Mutations in a minibinder against a sigma-70 region 4 domain protein

Target, an RNA polymerase sigma-70 region 4 domain-containing protein from an Acidimicrobiales bacterium: MDRQHEDAIAAIERTIEASQALRAQLRSGEAIGRKMIKKLEDGVPISGSVEAAGAVASDLRQNTNYVLAEFEHRRHEMRMAFIGPSLDEGMSIGEIGRSLGVSRQLAARLAKEAHGGSPAETG

Starting design, a 79-residue minibinder: SEDEEKLKSLLKEVEEVISAFEEGKLSKKEAISKLNSIVDRTLEVQENSGDDLKVAFIANKLVSYIPKAIASIEDSPNN

Predicted structure:
Amino acid sequence: MDRQHEDAIAAIERTIEASQALRAQLRSGEAIGRKMIKKLEDGVPISGSVEAAGAVASDLRQNTNYVLAEFEHRRHEMRMAFIGPSLDEGMSIGEIGRSLGVSRQLAARLAKEAHGGSPAETG
Amino acid sequence: SEDEEKLKSLLKEVEEVISAFEEGKLSKKEAISKLNSIVDRTLEVQENSGDDLKVAFIANKLVSYIPKAIASIEDSPNN
């Protein structure tokens, strides 16, 4: 119906999907950690665990970084999808800053981005 | 191992969902829903695998792969 409404809903949906991916990755990392604890409690030497886990520990870190970055990106897009329409409906930059819990300076920058700034230059 | 075979079967399911989407047999929403279900099943295998770190890392690779596949589906010109 309203295009801005549809865009905000889609941004929330993409944020929810990214949140689900992050939760799944963190649960997987917790399971790995619990298995490593059991190995150490059973007396496996620390050096043996590091060697066995070396390359896969790097993969775990990279995988976690990817899903965290995706979540932050989608959350930023969701923020933009609300700030633009809020400005159009008469919210001041000060009101937006208070509602979002960010400084007035950050709120002003986000407002500028929502009205025509480049999304690639903000985190 | 039995858990490794379960993970191989789950990866095969992921590839089948992707192929069905590319062939137009599944919508984006249907494909993403199926992929999220496979994530949950992969986590169950991982959590039920005792202290098997090899299974745990294989499962983690699959859990990490699926969100990348979902992103690719979302960016596809197909519907």

The site lay on target helices, spanning Glu13 to Asp42 and Ala52 to Arg74, and mixed charged, polar and hydrophobic side chains. Every structure and binding outcome reported here was computed rather than measured. Each trial mutated the binder and was compared with the best design so far.

1. Asn36→Gln/Lys61→Asn changed helices 2 and 3 of the starting design, which had no reliable placement on the target. On our reading of the predictions, the pair was a gain for binding, and it was kept. Gln36 hydrogen-bonded to target Gln20 and Asn61 to target Asn63. These amide pairings may have anchored the helices, although their separate effects were unknown.

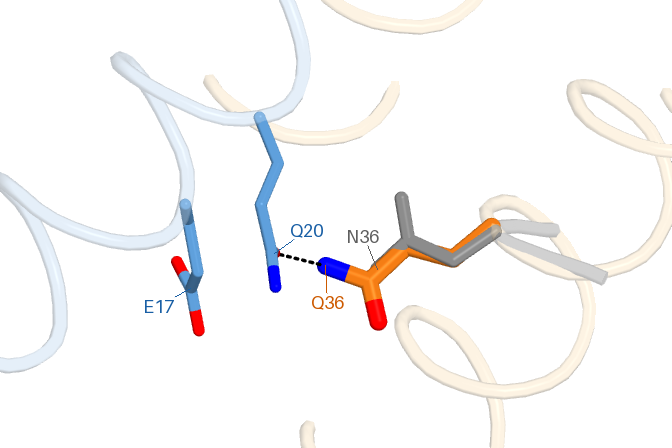
Asn36→Gln near target Glu17 and Gln20, with the old side chain gray, the new one orange and target residues blue. Dashes in these pictures mark polar contacts in a single prediction; the discussion ignores those that don't recur across predictions.

2. Leu43→Ile/Ala56→Pro replaced a helix 2 leucine lying against target Ala24, Arg27 and Ser28 and a helix 3 alanine touching target Lys35. Predicted affinity fell sharply. The binder no longer had a dependable position. Proline lacks the backbone NH that a helix needs, making it the likelier cause, but β-branched isoleucine may have contributed.

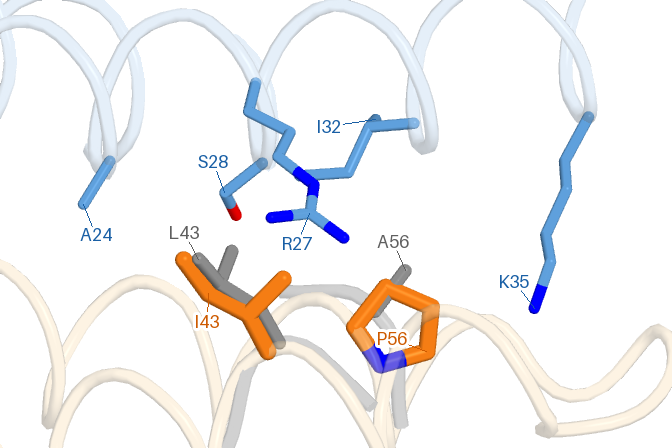
Leu43→Ile/Ala56→Pro with target Ala24, Arg27, Ser28, Ile32 and Lys35.

3. Asp51→Leu/Asn61→Val replaced a loop aspartate, salt-bridged to target Lys39 and close to target Asp42, and the asparagine bonded to target Asn63. Our model suggested that the pair hindered recognition. The docking again became uncertain, plausibly because hydrocarbon side chains could supply neither polar interaction.

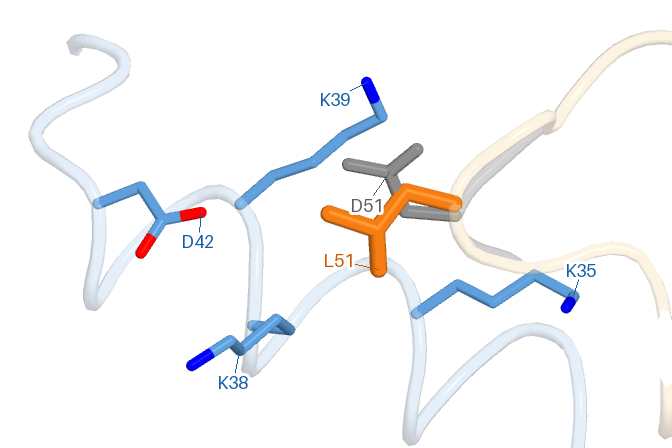
Asp51→Leu with target Lys35, Lys38, Lys39 and Asp42.

4. Asp75→Glu lengthened a helix 3 residue that had no consistent target contact. As modelled, this made little difference to binding, and it was not kept. Glu75 likewise found no steady partner, and binder Glu74 lost its contact with target Arg14, apparently at little cost.

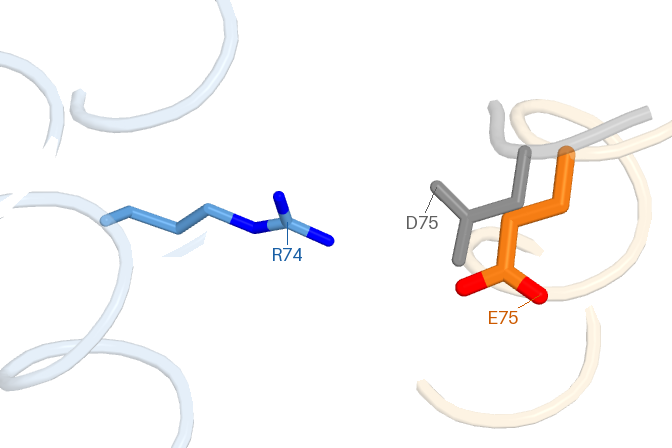
Asp75→Glu near target Arg74.

5. Phe57→Gln/Glu74→Ser changed two helix 3 residues. The phenylalanine had packed against target Ile32, Val56 and Leu60, and the glutamate against target Arg14, near the like-charged target Glu17. Predicted affinity rose, and both mutations were carried forward. Gln57 touched target Ala55 and Val56 and hydrogen-bonded to target Asp59, as binder Asn61 now also did. Ser74 bonded to target Glu17 and, through its backbone, to Arg14. New hydrogen bonds and relief of charge repulsion were both plausible causes.

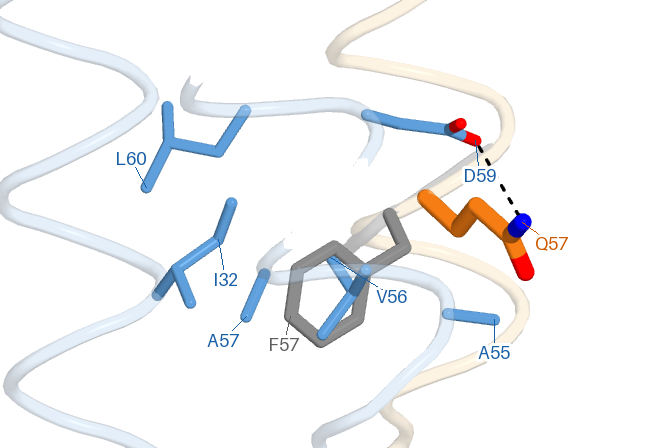
Phe57→Gln with target Ile32, Ala55, Val56, Asp59 and Leu60.

6. Ala56→Leu enlarged the helix 3 residue beside target Lys35. Our model suggested that this impaired recognition. Leu56 reached target Ile32 as well as Lys35, but binder Gln46 and Leu53 lost their contacts with that lysine, and binder Ser49 now held it through the backbone instead of the side chain. The added bulk probably disturbed this arrangement.

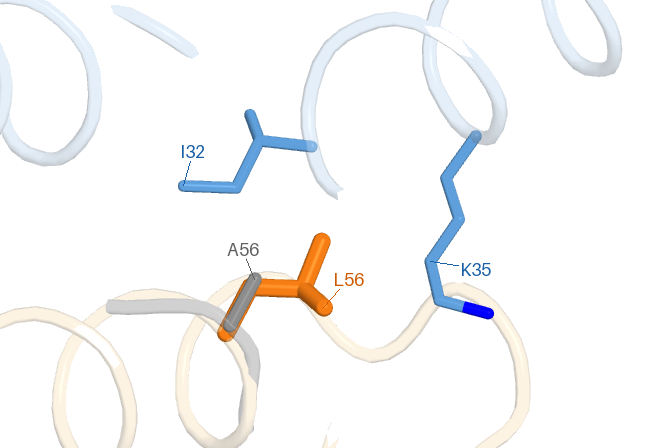
Ala56→Leu with target Ile32 and Lys35.

7. Gln46→Met replaced a helix 2 residue that hydrogen-bonded to the side chain and backbone of target Ser28 and touched target Ala31. The predictions indicated essentially no effect on binding, and Gln46 stayed. Methionine gave up the Ser28 hydrogen bonds, kept a backbone bond to target Lys35 and added packing against target Ile32, which may have compensated.

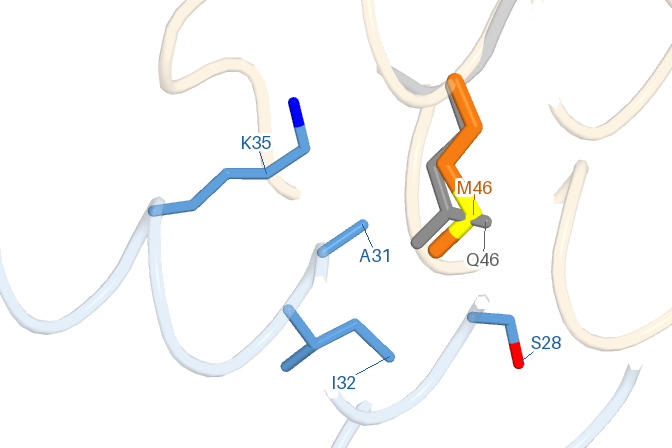
Gln46→Met with target Ser28, Ala31, Ile32 and Lys35.

8. Ser64→Asn altered a helix 3 residue that touched and hydrogen-bonded to target Asn63. Computed affinity rose, and the mutation was retained. Asn64 still lay against that residue but now bonded to its backbone, which the longer amide side chain may have reached more easily.

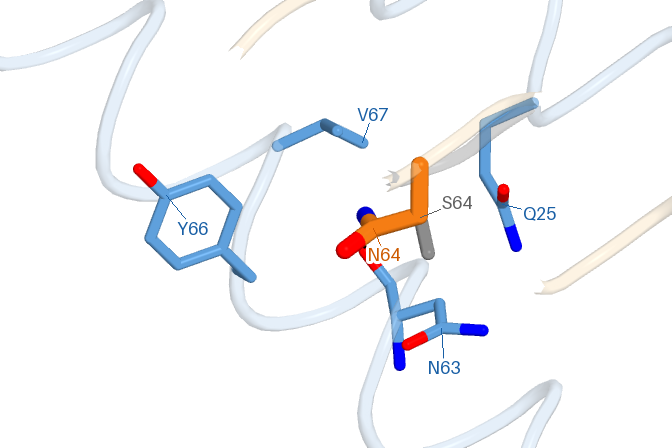
Ser64→Asn with target Gln25, Asn63, Tyr66 and Val67.

9. Asp75→Val removed a helix 3 carboxylate that by now formed salt bridges with target Arg14 and Arg74. Our model suggested weaker recognition. Valine made no lasting contact, and binder Ser74 lost its backbone bond to target Arg14. Together with the tolerance of glutamate earlier, this suggested that negative charge was useful here.

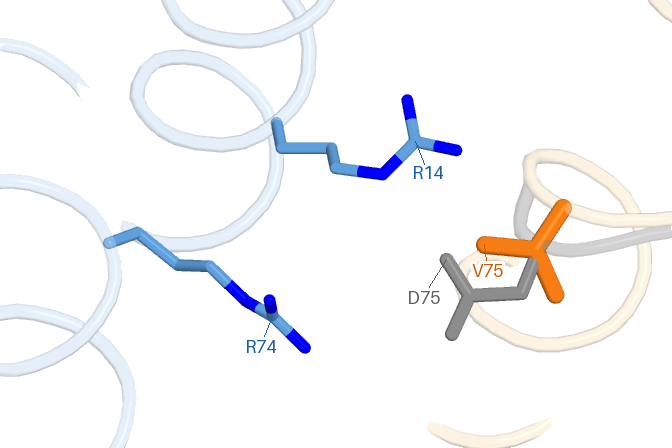
Asp75→Val with target Arg14 and Arg74.

10. Leu43→Asn made the helix 2 contact with target Ala24, Arg27 and Ser28 polar. On our reading, the mutation was neutral for predicted binding, and it was set aside. Asn43 bonded to the backbone of target Ala24 and still touched Arg27, which binder Glu47 now also contacted. These interactions may have offset the lost packing.

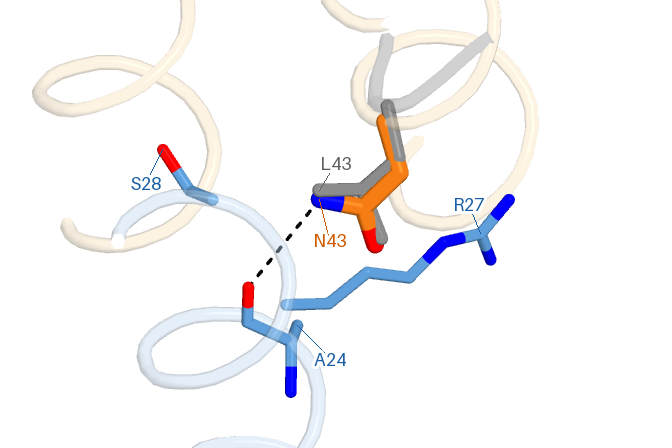
Leu43→Asn with target Ala24, Arg27 and Ser28.

11. Ile70→Thr shrank a helix 3 residue resting against target Glu17. The variant's predicted affinity fell. Threonine kept that contact, while the bond from binder Gln36 to target Gln20 and the packing of binder Asn60 against target Leu60 disappeared. The helices may have shifted, but the local contacts did not explain why.

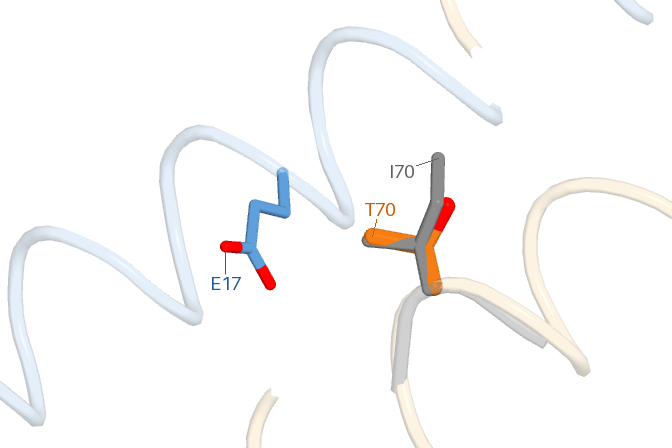
Ile70→Thr with target Glu17.

12. Pro67→Ala replaced a proline within helix 3 that packed against target Ala21. Our model suggested enhanced recognition, and the mutation was kept. Ala67 only grazed target Ala21, Tyr66 and Val67. Elsewhere, binder Lys29 gained a salt bridge to target Glu13, binder Ile32 met target Glu17, and binder Ala56 met target Ile32, while binder Gln57, Asn60 and Ile70 lost some packing. A more regular helix may have seated the binder better.

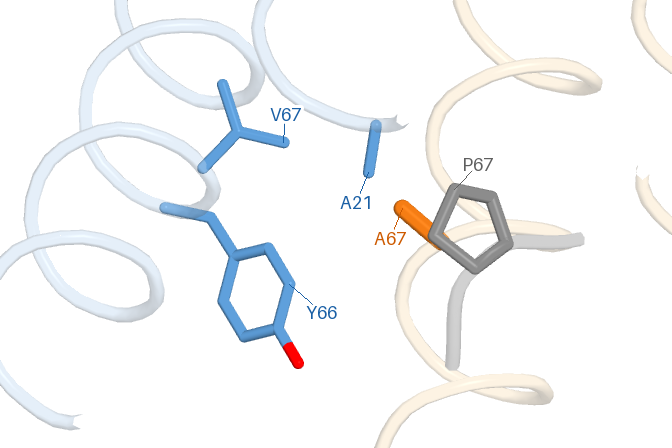
Pro67→Ala with target Ala21, Tyr66 and Val67.

13. Lys68→Arg exchanged basic residues where helix 3 lay against target Tyr66. Modelled binding was practically unchanged, and lysine was retained. Arginine made the same contact, suggesting that either long side chain could cover the ring.

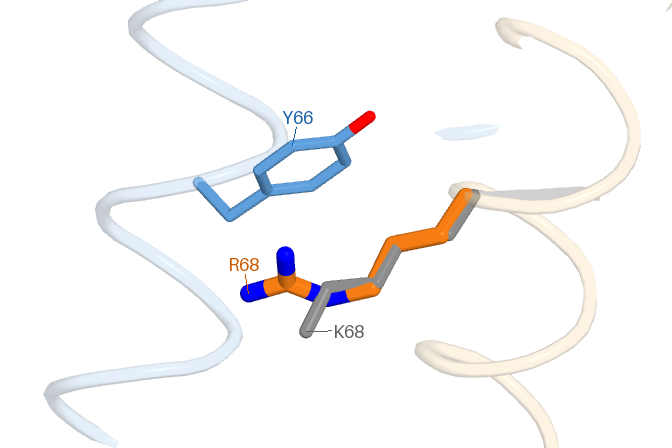
Lys68→Arg with target Tyr66.

14. Gln57→Met/Asn60→Ser changed two polar residues of helix 3. Gln57 had touched target Val56 and bonded to target Asp59, while Asn60 had bonded to target Gln25, Ser28 and Asn63 and touched target Ile32. Expected affinity declined. Met57 packed more widely but lost the Asp59 bond. Ser60 kept its hydrogen bonds, yet it and binder Ala56 lost contact with target Ile32. Either mutation could have been responsible.

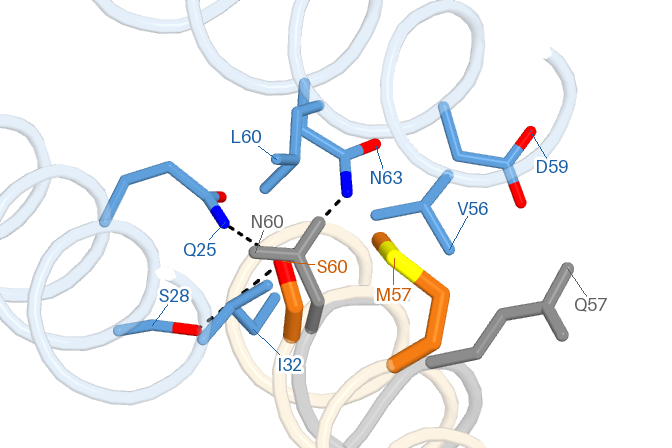
Gln57→Met/Asn60→Ser with target Gln25, Ser28, Ile32, Val56, Asp59, Leu60 and Asn63.

15. Gln36→Asn/Asn61→Gln shortened the helix 2 amide bonded to target Gln20 and lengthened the helix 3 amide bonded to target Asp59 and Asn63. Our model suggested that recognition suffered greatly. Asn36 still reached target Gln20, but Gln61 kept only Asp59, and binder Asn64 lost its contacts with target Gln25, which new salt bridges elsewhere did not offset. The polar network around position 61 seemed sensitive to length, although neither mutation was tested alone.

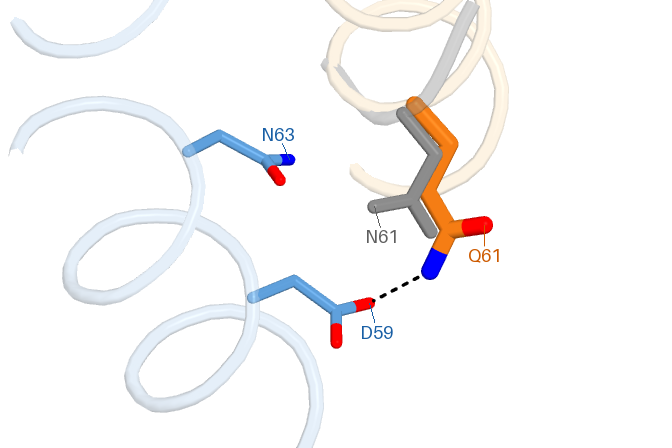
Asn61→Gln with target Asp59 and Asn63.

16. Asn60→Asp/Ile70→Leu altered the helix 3 residue bonded to target Gln25, Ser28 and Asn63, and another that now only brushed target Glu17. The pair was predicted to be about neutral for binding and was not adopted. Asp60 preserved those bonds and added packing against target Leu60, while Leu70 had no steady contact. Binder Asp51 gained a salt bridge and binder Lys29 lost one, so the effects may have balanced.

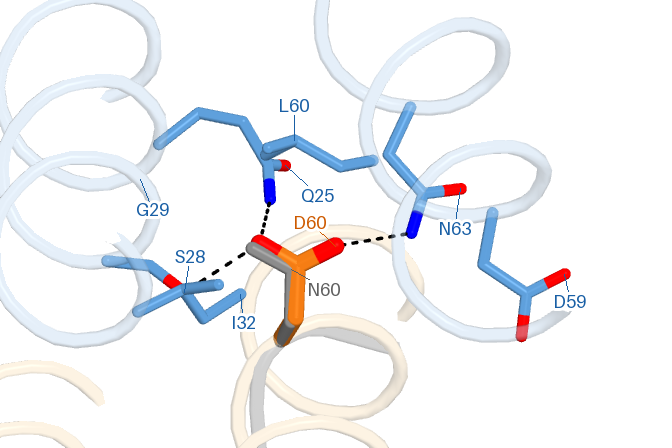
Asn60→Asp with target Gln25, Ser28, Ile32, Asp59, Leu60 and Asn63.

17. Asn64→Asp put a charge on the helix 3 residue that now bonded to target Gln25 as well as the backbone of target Asn63. Predicted affinity dropped. Asp64 lost all these hydrogen bonds and merely touched Asn63. The likely reason was that a carboxylate, unlike an amide, cannot donate hydrogen bonds.

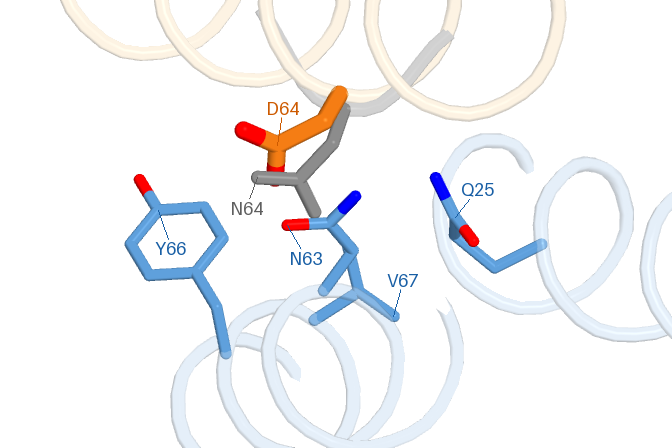
Asn64→Asp with target Gln25, Asn63, Tyr66 and Val67.

18. Lys28→Ile/Lys29→Glu replaced two helix 2 lysines, the first near the like-charged target Arg14 and the second salt-bridged to target Glu13. Our model suggested poorer recognition. Neither new residue held a target contact, although binder Ala71 gained contacts with target Glu70 and Arg74. Reversing the charge opposite Glu13 probably outweighed any relief of repulsion, but the two effects were not separated.

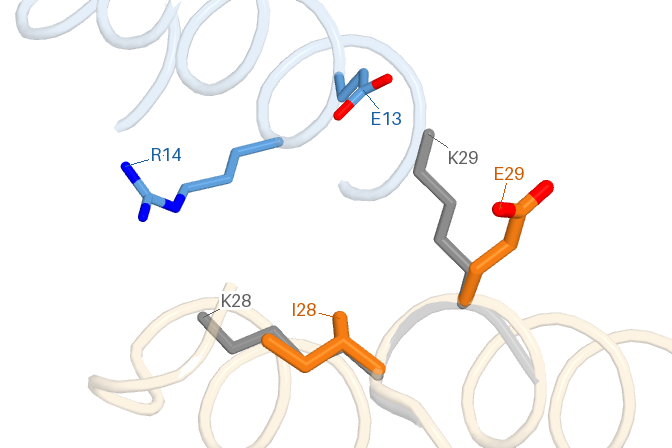
Lys28→Ile/Lys29→Glu with target Glu13 and Arg14.

The best design overall came from trial 12 and carried Asn36→Gln/Phe57→Gln/Lys61→Asn/Ser64→Asn/Pro67→Ala/Glu74→Ser. It had a confidently modelled interface and was predicted to bind far better than the starting design.

Final design: SEDEEKLKSLLKEVEEVISAFEEGKLSKKEAISKLQSIVDRTLEVQENSGDDLKVAQIANNLVNYIAKAIASISDSPNN

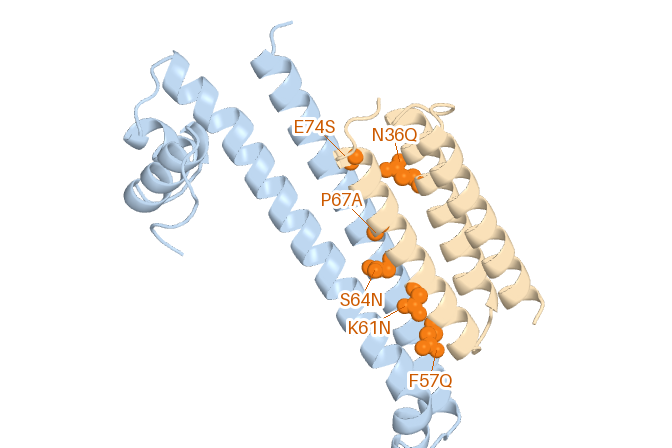
The final complex, with the target pale blue, the binder pale orange and side chains that differ from the start as orange spheres.

For this target, the predictions favored a polar face on binder helix 3, with Gln57, Asn60, Asn61 and Asn64 hydrogen-bonding to target Gln25, Ser28, Asp59 and Asn63. Position 64 did best with a neutral amide, whereas position 60 appeared to accept aspartate. Around this core, they favored binder Gln36 opposite target Gln20, Ser74 beside target Glu17, a positive charge at 29 for target Glu13, an acid at 75 for target Arg74, and alanine at 56 and 67. Binder positions 43, 46 and 68 were more permissive. The predictions argued against proline in helix 3, bulk at 56, threonine at 70 and aspartate at 64. With less certainty, because the mutations were paired, they also disfavored lengthening Asn61 and placing hydrophobic side chains at 51, 57 or 61.